# An antibody Fv against the molybdopterin synthase sulfur carrier subunit

The target is the fungal molybdopterin synthase sulfur carrier subunit: MAGVRPPPGHFVLLYFASAHTCTGRESEFFSAPMTIAELCKRLQLQYPGIGKILQSSTLTINLDYVPDNAASTAIQEGDEIAIIPPVSSG

The starting binder is an antibody Fv: VH: EVQLVQSGAEVKKPGASVKVSCKASGYSFTHSFIHWVRQAPGQGLEWIGGIYPGSGVAVYRRKFQGRVTMTADTSTSTVYMELSSLRSEDTAVYYCARNERRGQLPVWGQGTLVTVSS VL: DVQVTQSPSSLSASVGDRVTITCRSSQSNLASFGSQHMSWYLHKPGKAPQLLIYEATKRASGVPDRFSGSGSGTDFTLTISSLQPEDFATYYCMETSFYDSTFGQGTKVEIK

The site combines strand residues L14, F16, T60, E80, A82 and I84 with several loop segments: the N-terminal stretch around R5, N62 to Y65, the acidic run from Q76 to D79, and P85 to S88.

Binder residues carry the prefix HC (heavy chain) or LC (light chain), and target residues have none. Numbering is sequential along each chain and follows no antibody scheme. All structures and binding effects described here are computed, not measured. Each trial is compared with its parent sequence, the best design up to that point.

## 1. HC F33→M

For HC F33→M, in CDR-H1, the predicted call is worse binding. Phenylalanine rests against L63, whereas methionine only grazes it. HC Y52 also leaves L63, and light-chain hydrogen bonds to the E77 and G78 backbone disappear, although LC H37 gains one to N62. The rigid ring probably supports this arrangement better than a flexible chain does, and it stays.

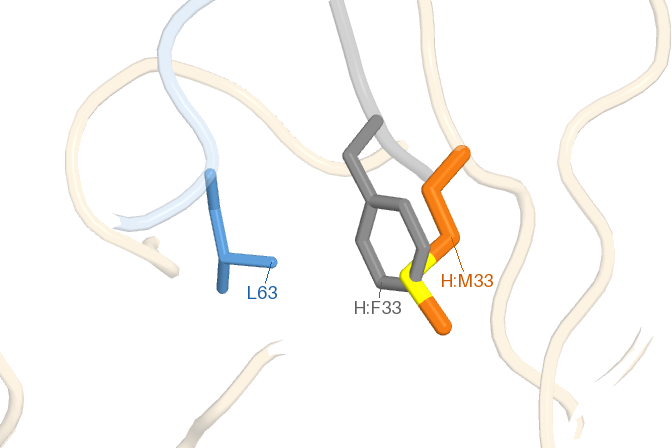
HC F33→M beside L63, with the old side chain in gray, the new one in orange and the target in blue. Here and below, any dashes link polar atoms that lie close in one sampled model; the text counts only contacts that most of the models share.

## 2. HC Y52→F

Set against the parent sequence, the HC Y52→F variant is indistinguishable in predicted binding. Removing the hydroxyl from this CDR-H2 residue costs a hydrogen bond to T60, but the ring still lies against T60, L63, Y65 and I84. The bond seems to add little, perhaps because water can replace it. Tyrosine is retained.

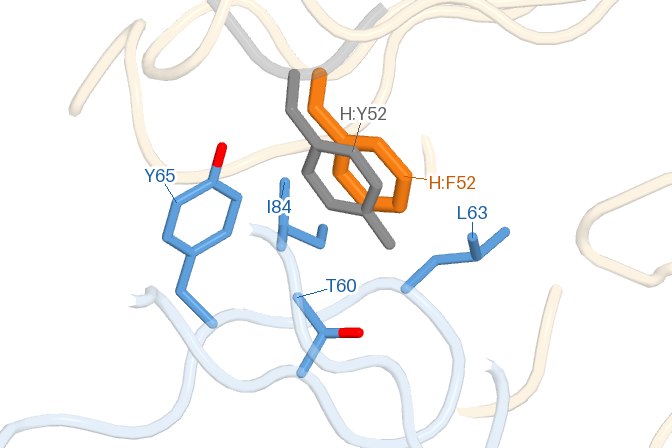
HC Y52→F among T60, L63, Y65 and I84.

## 3. LC L30→V

With LC L30→V in CDR-L1, the binder is expected to be on par with the parent sequence. Both side chains contact R5, so the shorter one appears sufficient. LC H37 loses its hydrogen bond to the G78 backbone at no evident cost. The mutation is not kept.

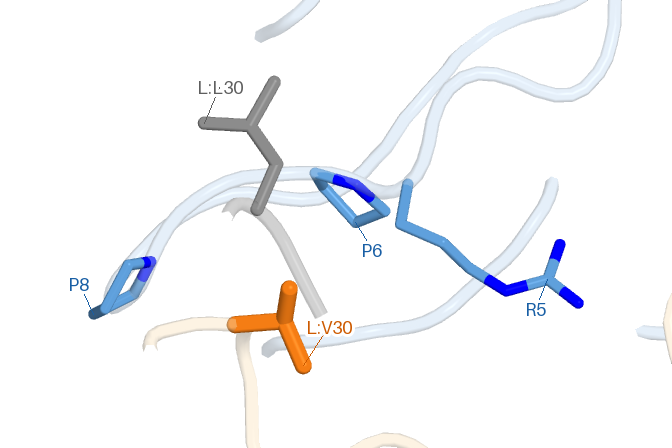
LC L30→V near R5, P6 and P8, with the old binder superimposed on the new pose.

## 4. LC Q36→K

Modelled binding moves upward after LC Q36→K. In CDR-L1, glutamine's hydrogen bond to the E77 backbone gives way to a salt bridge between lysine and D79. LC H37 gains a hydrogen bond to N62, while HC T30 loses its backbone bond to Y65 and HC Y52 draws away from L63 and Y65. A positive charge beside the acidic loop plausibly outweighs those losses. This variant becomes the parent sequence.

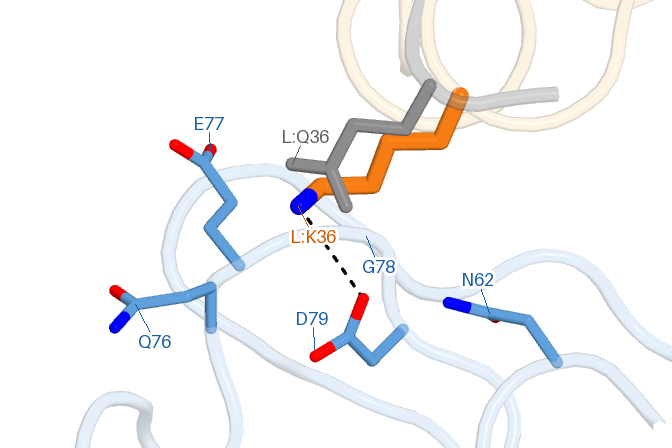
LC Q36→K with N62 and the segment from Q76 to D79.

## 5. LC N29→W

This trial examines LC N29→W, which is predicted to reduce binding. The CDR-L1 asparagine has no lasting contact with the target, while tryptophan reaches R5. That added contact does not explain the decline, though the bulky ring may disturb its own loop. Asparagine stays.

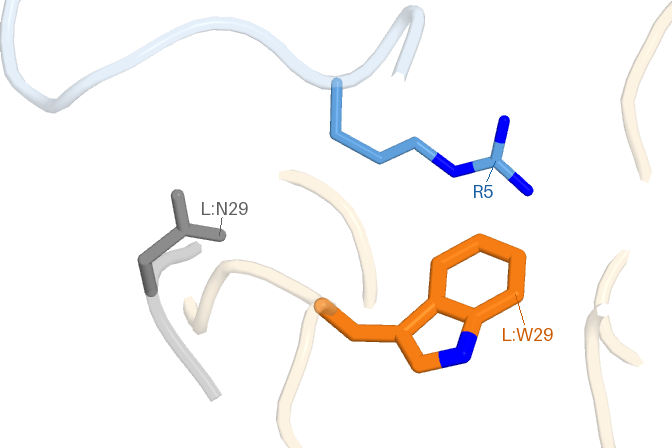
LC N29→W near R5, with the old binder superimposed on the new pose.

## 6. HC G56→S

For HC G56→S, the computed call is no difference. Glycine in CDR-H2 only brushes V87, and serine finds no stable partner. Elsewhere, a new salt bridge from HC R102 to D79 may offset the loss of the backbone bond between HC S55 and V87 and of the HC R101 contact with D64. The parent sequence stands.

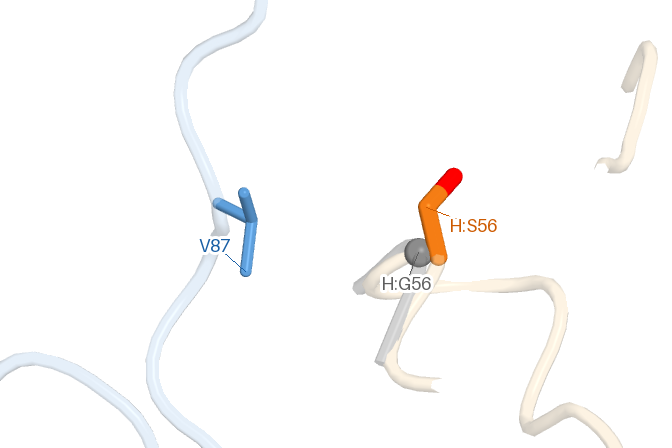
HC G56→S beside V87.

## 7. HC H31→L

Compared with the parent sequence, the HC H31→L variant shows inferior predicted binding. Either CDR-H1 residue sits against Y65, and the variant even adds contacts: HC Y52 with Y65, LC L30 with R5, and a hydrogen bond from HC N99 to D64. These gains leave the result unexplained. Histidine's flat, polar ring may suit the surroundings of Y65 better, and it is retained.

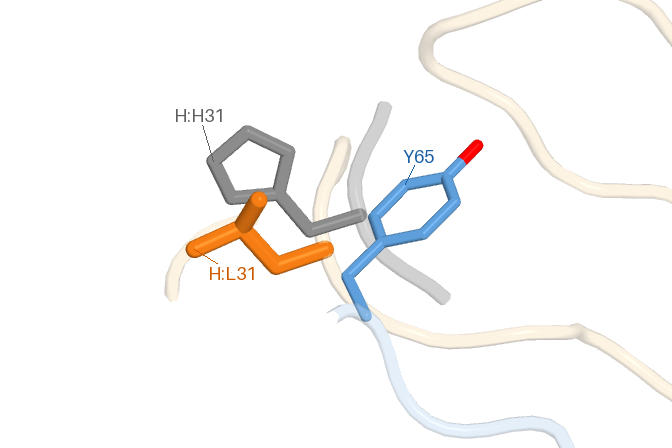
HC H31→L beside Y65.

## 8. LC Y99→T

LC Y99→T is predicted to give a better binder than the parent sequence. The CDR-L3 tyrosine touches M1, A2, L14 and F16, whereas threonine keeps only M1 and F16. The smaller residue might relieve crowding or favor the loop's bound shape, but the contacts alone give no reason for the gain. The mutation is carried forward with LC Q36→K.

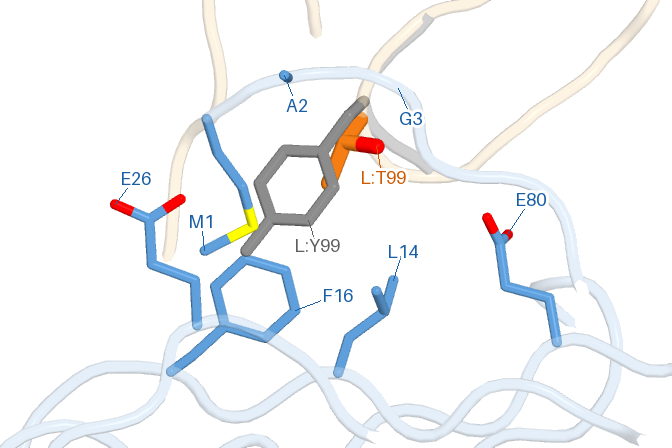
LC Y99→T with nearby target residues, including M1, A2, L14 and F16.

## 9. HC R101→L

In the model, binding moves neither up nor down after HC R101→L. This CDR-H3 arginine lies against D64 without forming a salt bridge, and leucine preserves the contact. The charge therefore seems dispensable, despite its acidic neighbor. The parent sequence is unchanged.

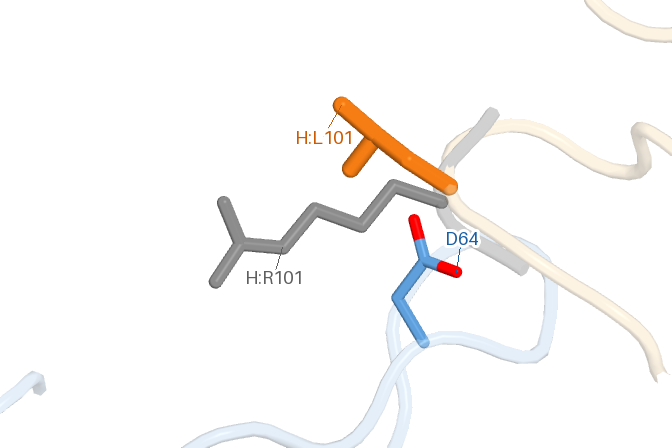
HC R101→L beside D64.

## 10. LC E95→M

The mutation here is LC E95→M, and the prediction is reduced binding. Glutamate in CDR-L3 forms a salt bridge with R5, which neutral methionine scarcely reaches. LC D100 takes up a salt bridge with R5, and LC K36 settles against D79 while losing a hydrogen bond it makes to the E77 backbone in the parent sequence. The substitute charge pair apparently fails to compensate, and glutamate stays.

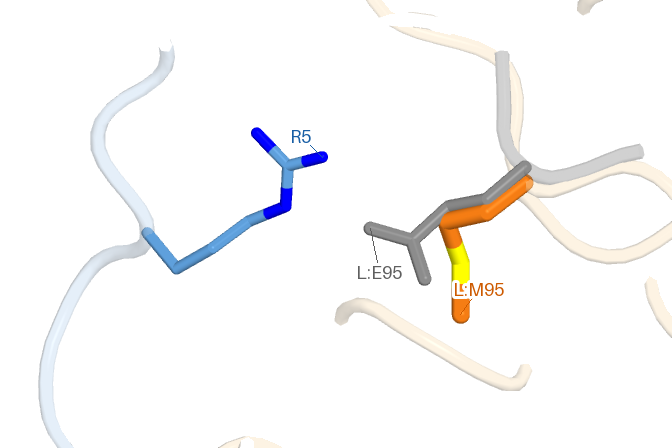
LC E95→M beside R5.

## 11. LC L30→S and LC T96→L

For LC L30→S together with LC T96→L, the predicted call is better binding. In CDR-L1, leucine's contact with P8 is replaced by serine's slight touch on R5 and P6. In CDR-L3, threonine hardly meets L63, while the new leucine nestles against it. Fuller burial of hydrophobic L63 is a plausible reason, but neither mutation is tested alone, so neither can take the credit. Both enter the parent sequence.

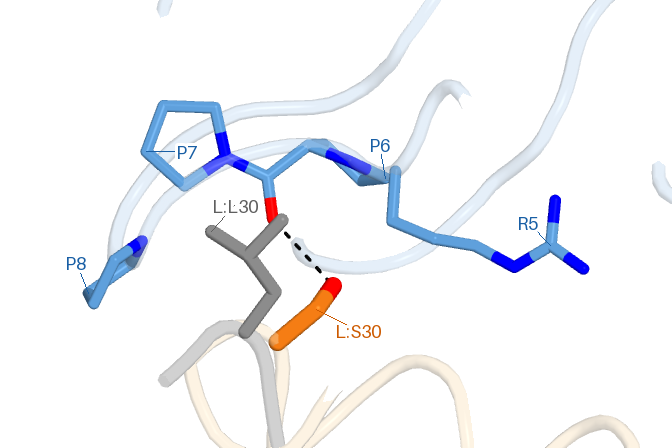
LC L30→S near R5, P6, P7 and P8.

## 12. LC S32→L

The LC S32→L variant cannot be told apart from the parent sequence in computed binding. Serine and leucine both lean on E77 from CDR-L1. Extra hydrocarbon probably has little to gain beside a charged loop residue, and serine remains.

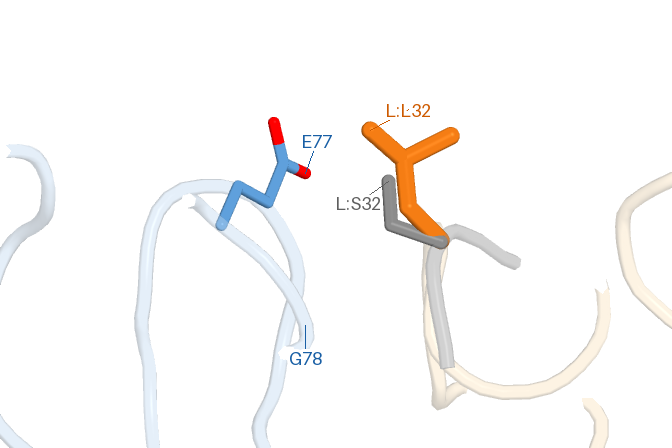
LC S32→L beside E77 and G78.

## 13. LC F98→H

With LC F98→H, the binder is predicted to match the parent sequence. The CDR-L3 phenylalanine lies among L14, F16, L63, A82 and I84, with its backbone hydrogen-bonded to E80. Histidine gives up F16 and I84, but adds packing with N62 and E80 and side-chain hydrogen bonds to T60 and E80. HC T30 and HC Y52 also regain contact with Y65, and HC Y52 bonds to T60 again. Polar gains may balance hydrophobic losses. The mutation is not adopted.

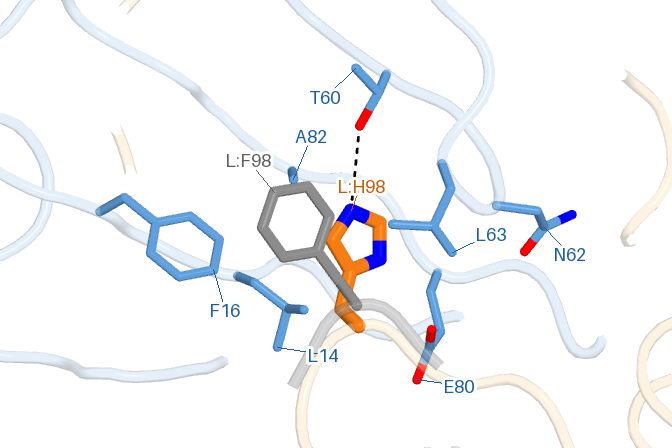
LC F98→H among L14, F16, T60, N62, L63, E80 and A82.

## 14. LC S32→N

Modelled binding stays level after LC S32→N. Asparagine keeps the contact with E77 and adds a hydrogen bond to its backbone, which may only repay the cost of displacing water. With leucine also neutral here, the position appears tolerant. Serine is kept.

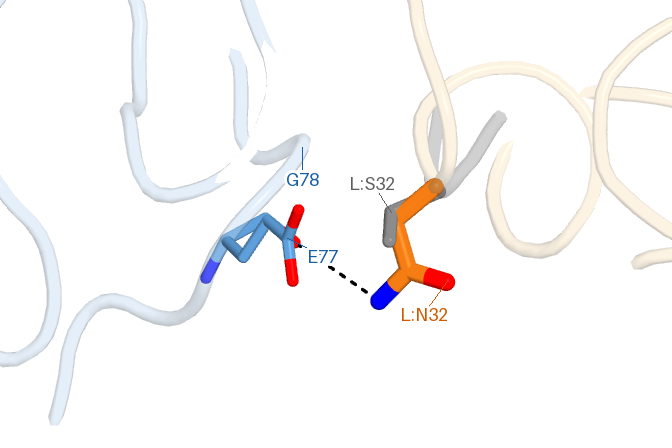
LC S32→N beside E77 and G78.

## 15. HC S55→R

This trial looks at HC S55→R, which has no predicted effect on binding. The CDR-H2 serine makes a backbone-to-backbone hydrogen bond with V87. Arginine instead bonds to the target's T58 and S56 backbone and lies along I84 and P86. The exchange seems even, possibly because immobilizing a long side chain has its own cost. The parent sequence stands.

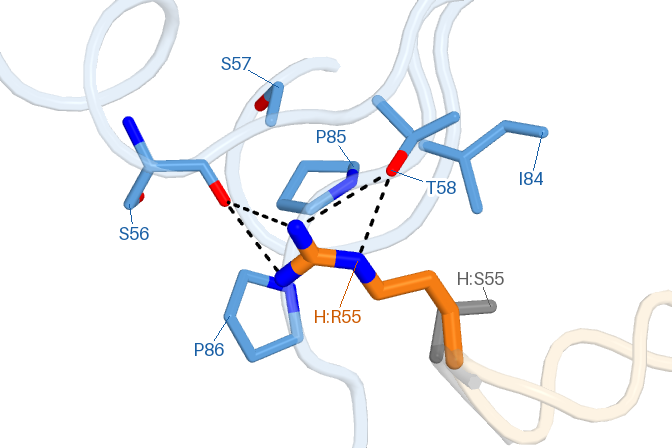
HC S55→R with target residues S56 to T58 and I84 to P86.

## 16. LC F98→M

For LC F98→M, the predicted call is no difference. Methionine retains L14, F16, L63, A82 and the backbone bond to E80, trading packing with I84 for packing with E80. LC S30 gains contact with E77 and LC T99 with L14, while HC V57 loses V87. An aromatic ring thus seems unnecessary here, although phenylalanine stays in the parent sequence.

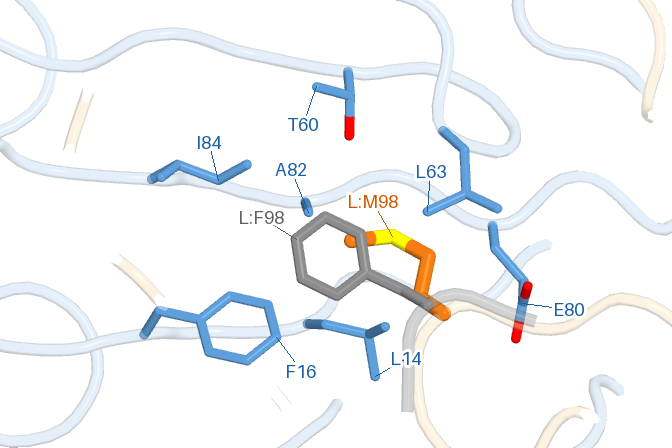
LC F98→M among L14, F16, T60, L63, E80, A82 and I84.

## 17. HC H31→F and LC D100→F

Set against the parent sequence, the variant with HC H31→F and LC D100→F is inferior in predicted binding. HC F31 still meets Y65. In CDR-L3, aspartate touches A2 and hydrogen-bonds to the G3 backbone, whereas phenylalanine merely rests on G3 and R5. LC V2 also loses contact with G3, and LC S97 loses its hydrogen bond to R5. The missing polar bonds could account for the decline, but either mutation may contribute. Neither is kept.

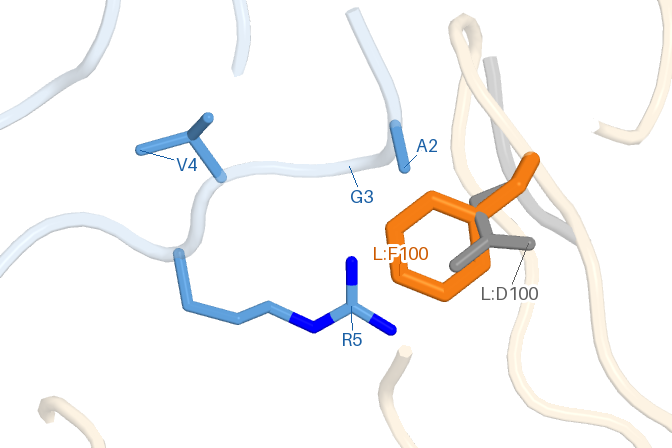
LC D100→F near A2, G3, V4 and R5.

## 18. LC H37→L and LC D100→L

LC H37→L with LC D100→L is expected to give a poorer binder than the parent sequence. In CDR-L1, LC L37 stays against N62 but cannot make histidine's hydrogen bonds to N62 and the G78 backbone. LC L100 touches G3 but gives up the bond to its backbone and the contact with A2. LC V2, LC S32 and LC F33 lose G3, E77 and P6 respectively, while HC Y52 regains L63. Lost hydrogen bonding is a likely cause, though the two mutations cannot be separated. Both are set aside.

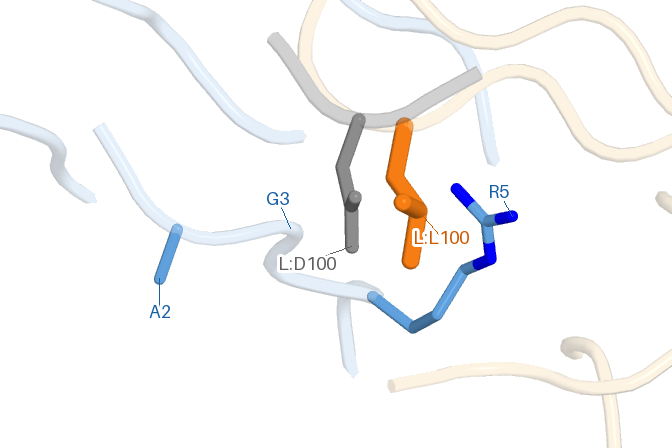
LC D100→L near A2, G3 and R5.

## The resulting design and its site

The best design is the variant from trial 11, which carries LC L30→S, LC Q36→K, LC T96→L and LC Y99→T. Its predicted binding is far better than that of the starting binder.

Its sequence is: VH: EVQLVQSGAEVKKPGASVKVSCKASGYSFTHSFIHWVRQAPGQGLEWIGGIYPGSGVAVYRRKFQGRVTMTADTSTSTVYMELSSLRSEDTAVYYCARNERRGQLPVWGQGTLVTVSS VL: DVQVTQSPSSLSASVGDRVTITCRSSQSNSASFGSKHMSWYLHKPGKAPQLLIYEATKRASGVPDRFSGSGSGTDFTLTISSLQPEDFATYYCMELSFTDSTFGQGTKVEIK

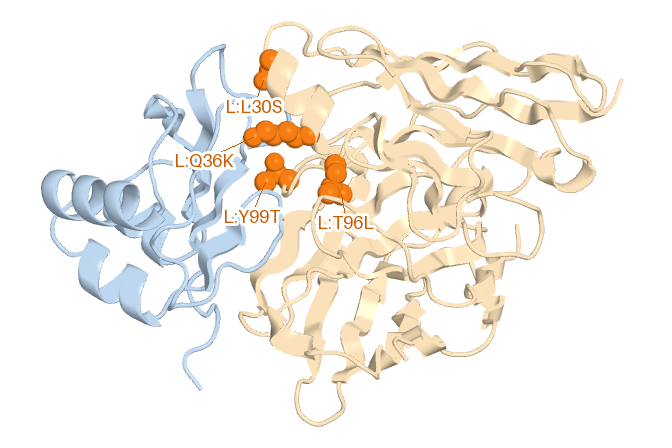
The final complex, with the target in pale blue, the binder in pale orange and the side chains that differ from the start as orange spheres.

The predictions favor a binder that covers the hydrophobic patch of L14, F16, L63, A82 and I84. LC F98 spans it, and histidine or methionine serves about as well, each preserving contact with L14, L63 and A82 and the backbone bond to E80. Against L63, HC F33 is preferred to methionine, and LC L96 is favored in combination with LC S30. HC Y52 and HC V57 extend the cover over I84, with no apparent need for the tyrosine hydroxyl. Beside F16, the small LC T99 is preferred to tyrosine.

Around this patch, the predictions favor complementary charges: positive LC K36 facing D79, and negative LC E95 facing R5. They also support keeping HC H31 against Y65 and, on the weaker evidence of paired mutations, hydrogen-bonding side chains at LC H37 and LC D100. LC S97 bonds to both R5 and E80, though no trial varies it.

The changes to avoid, by these predictions, are hydrophobic replacements for the engaged polar residues HC H31, LC H37, LC E95 and LC D100, and tryptophan in place of LC N29. LC S32, HC S55, HC G56 and HC R101 accept the substitutions tried without gaining from them, so an added contact at this site is not by itself a reason to expect tighter binding.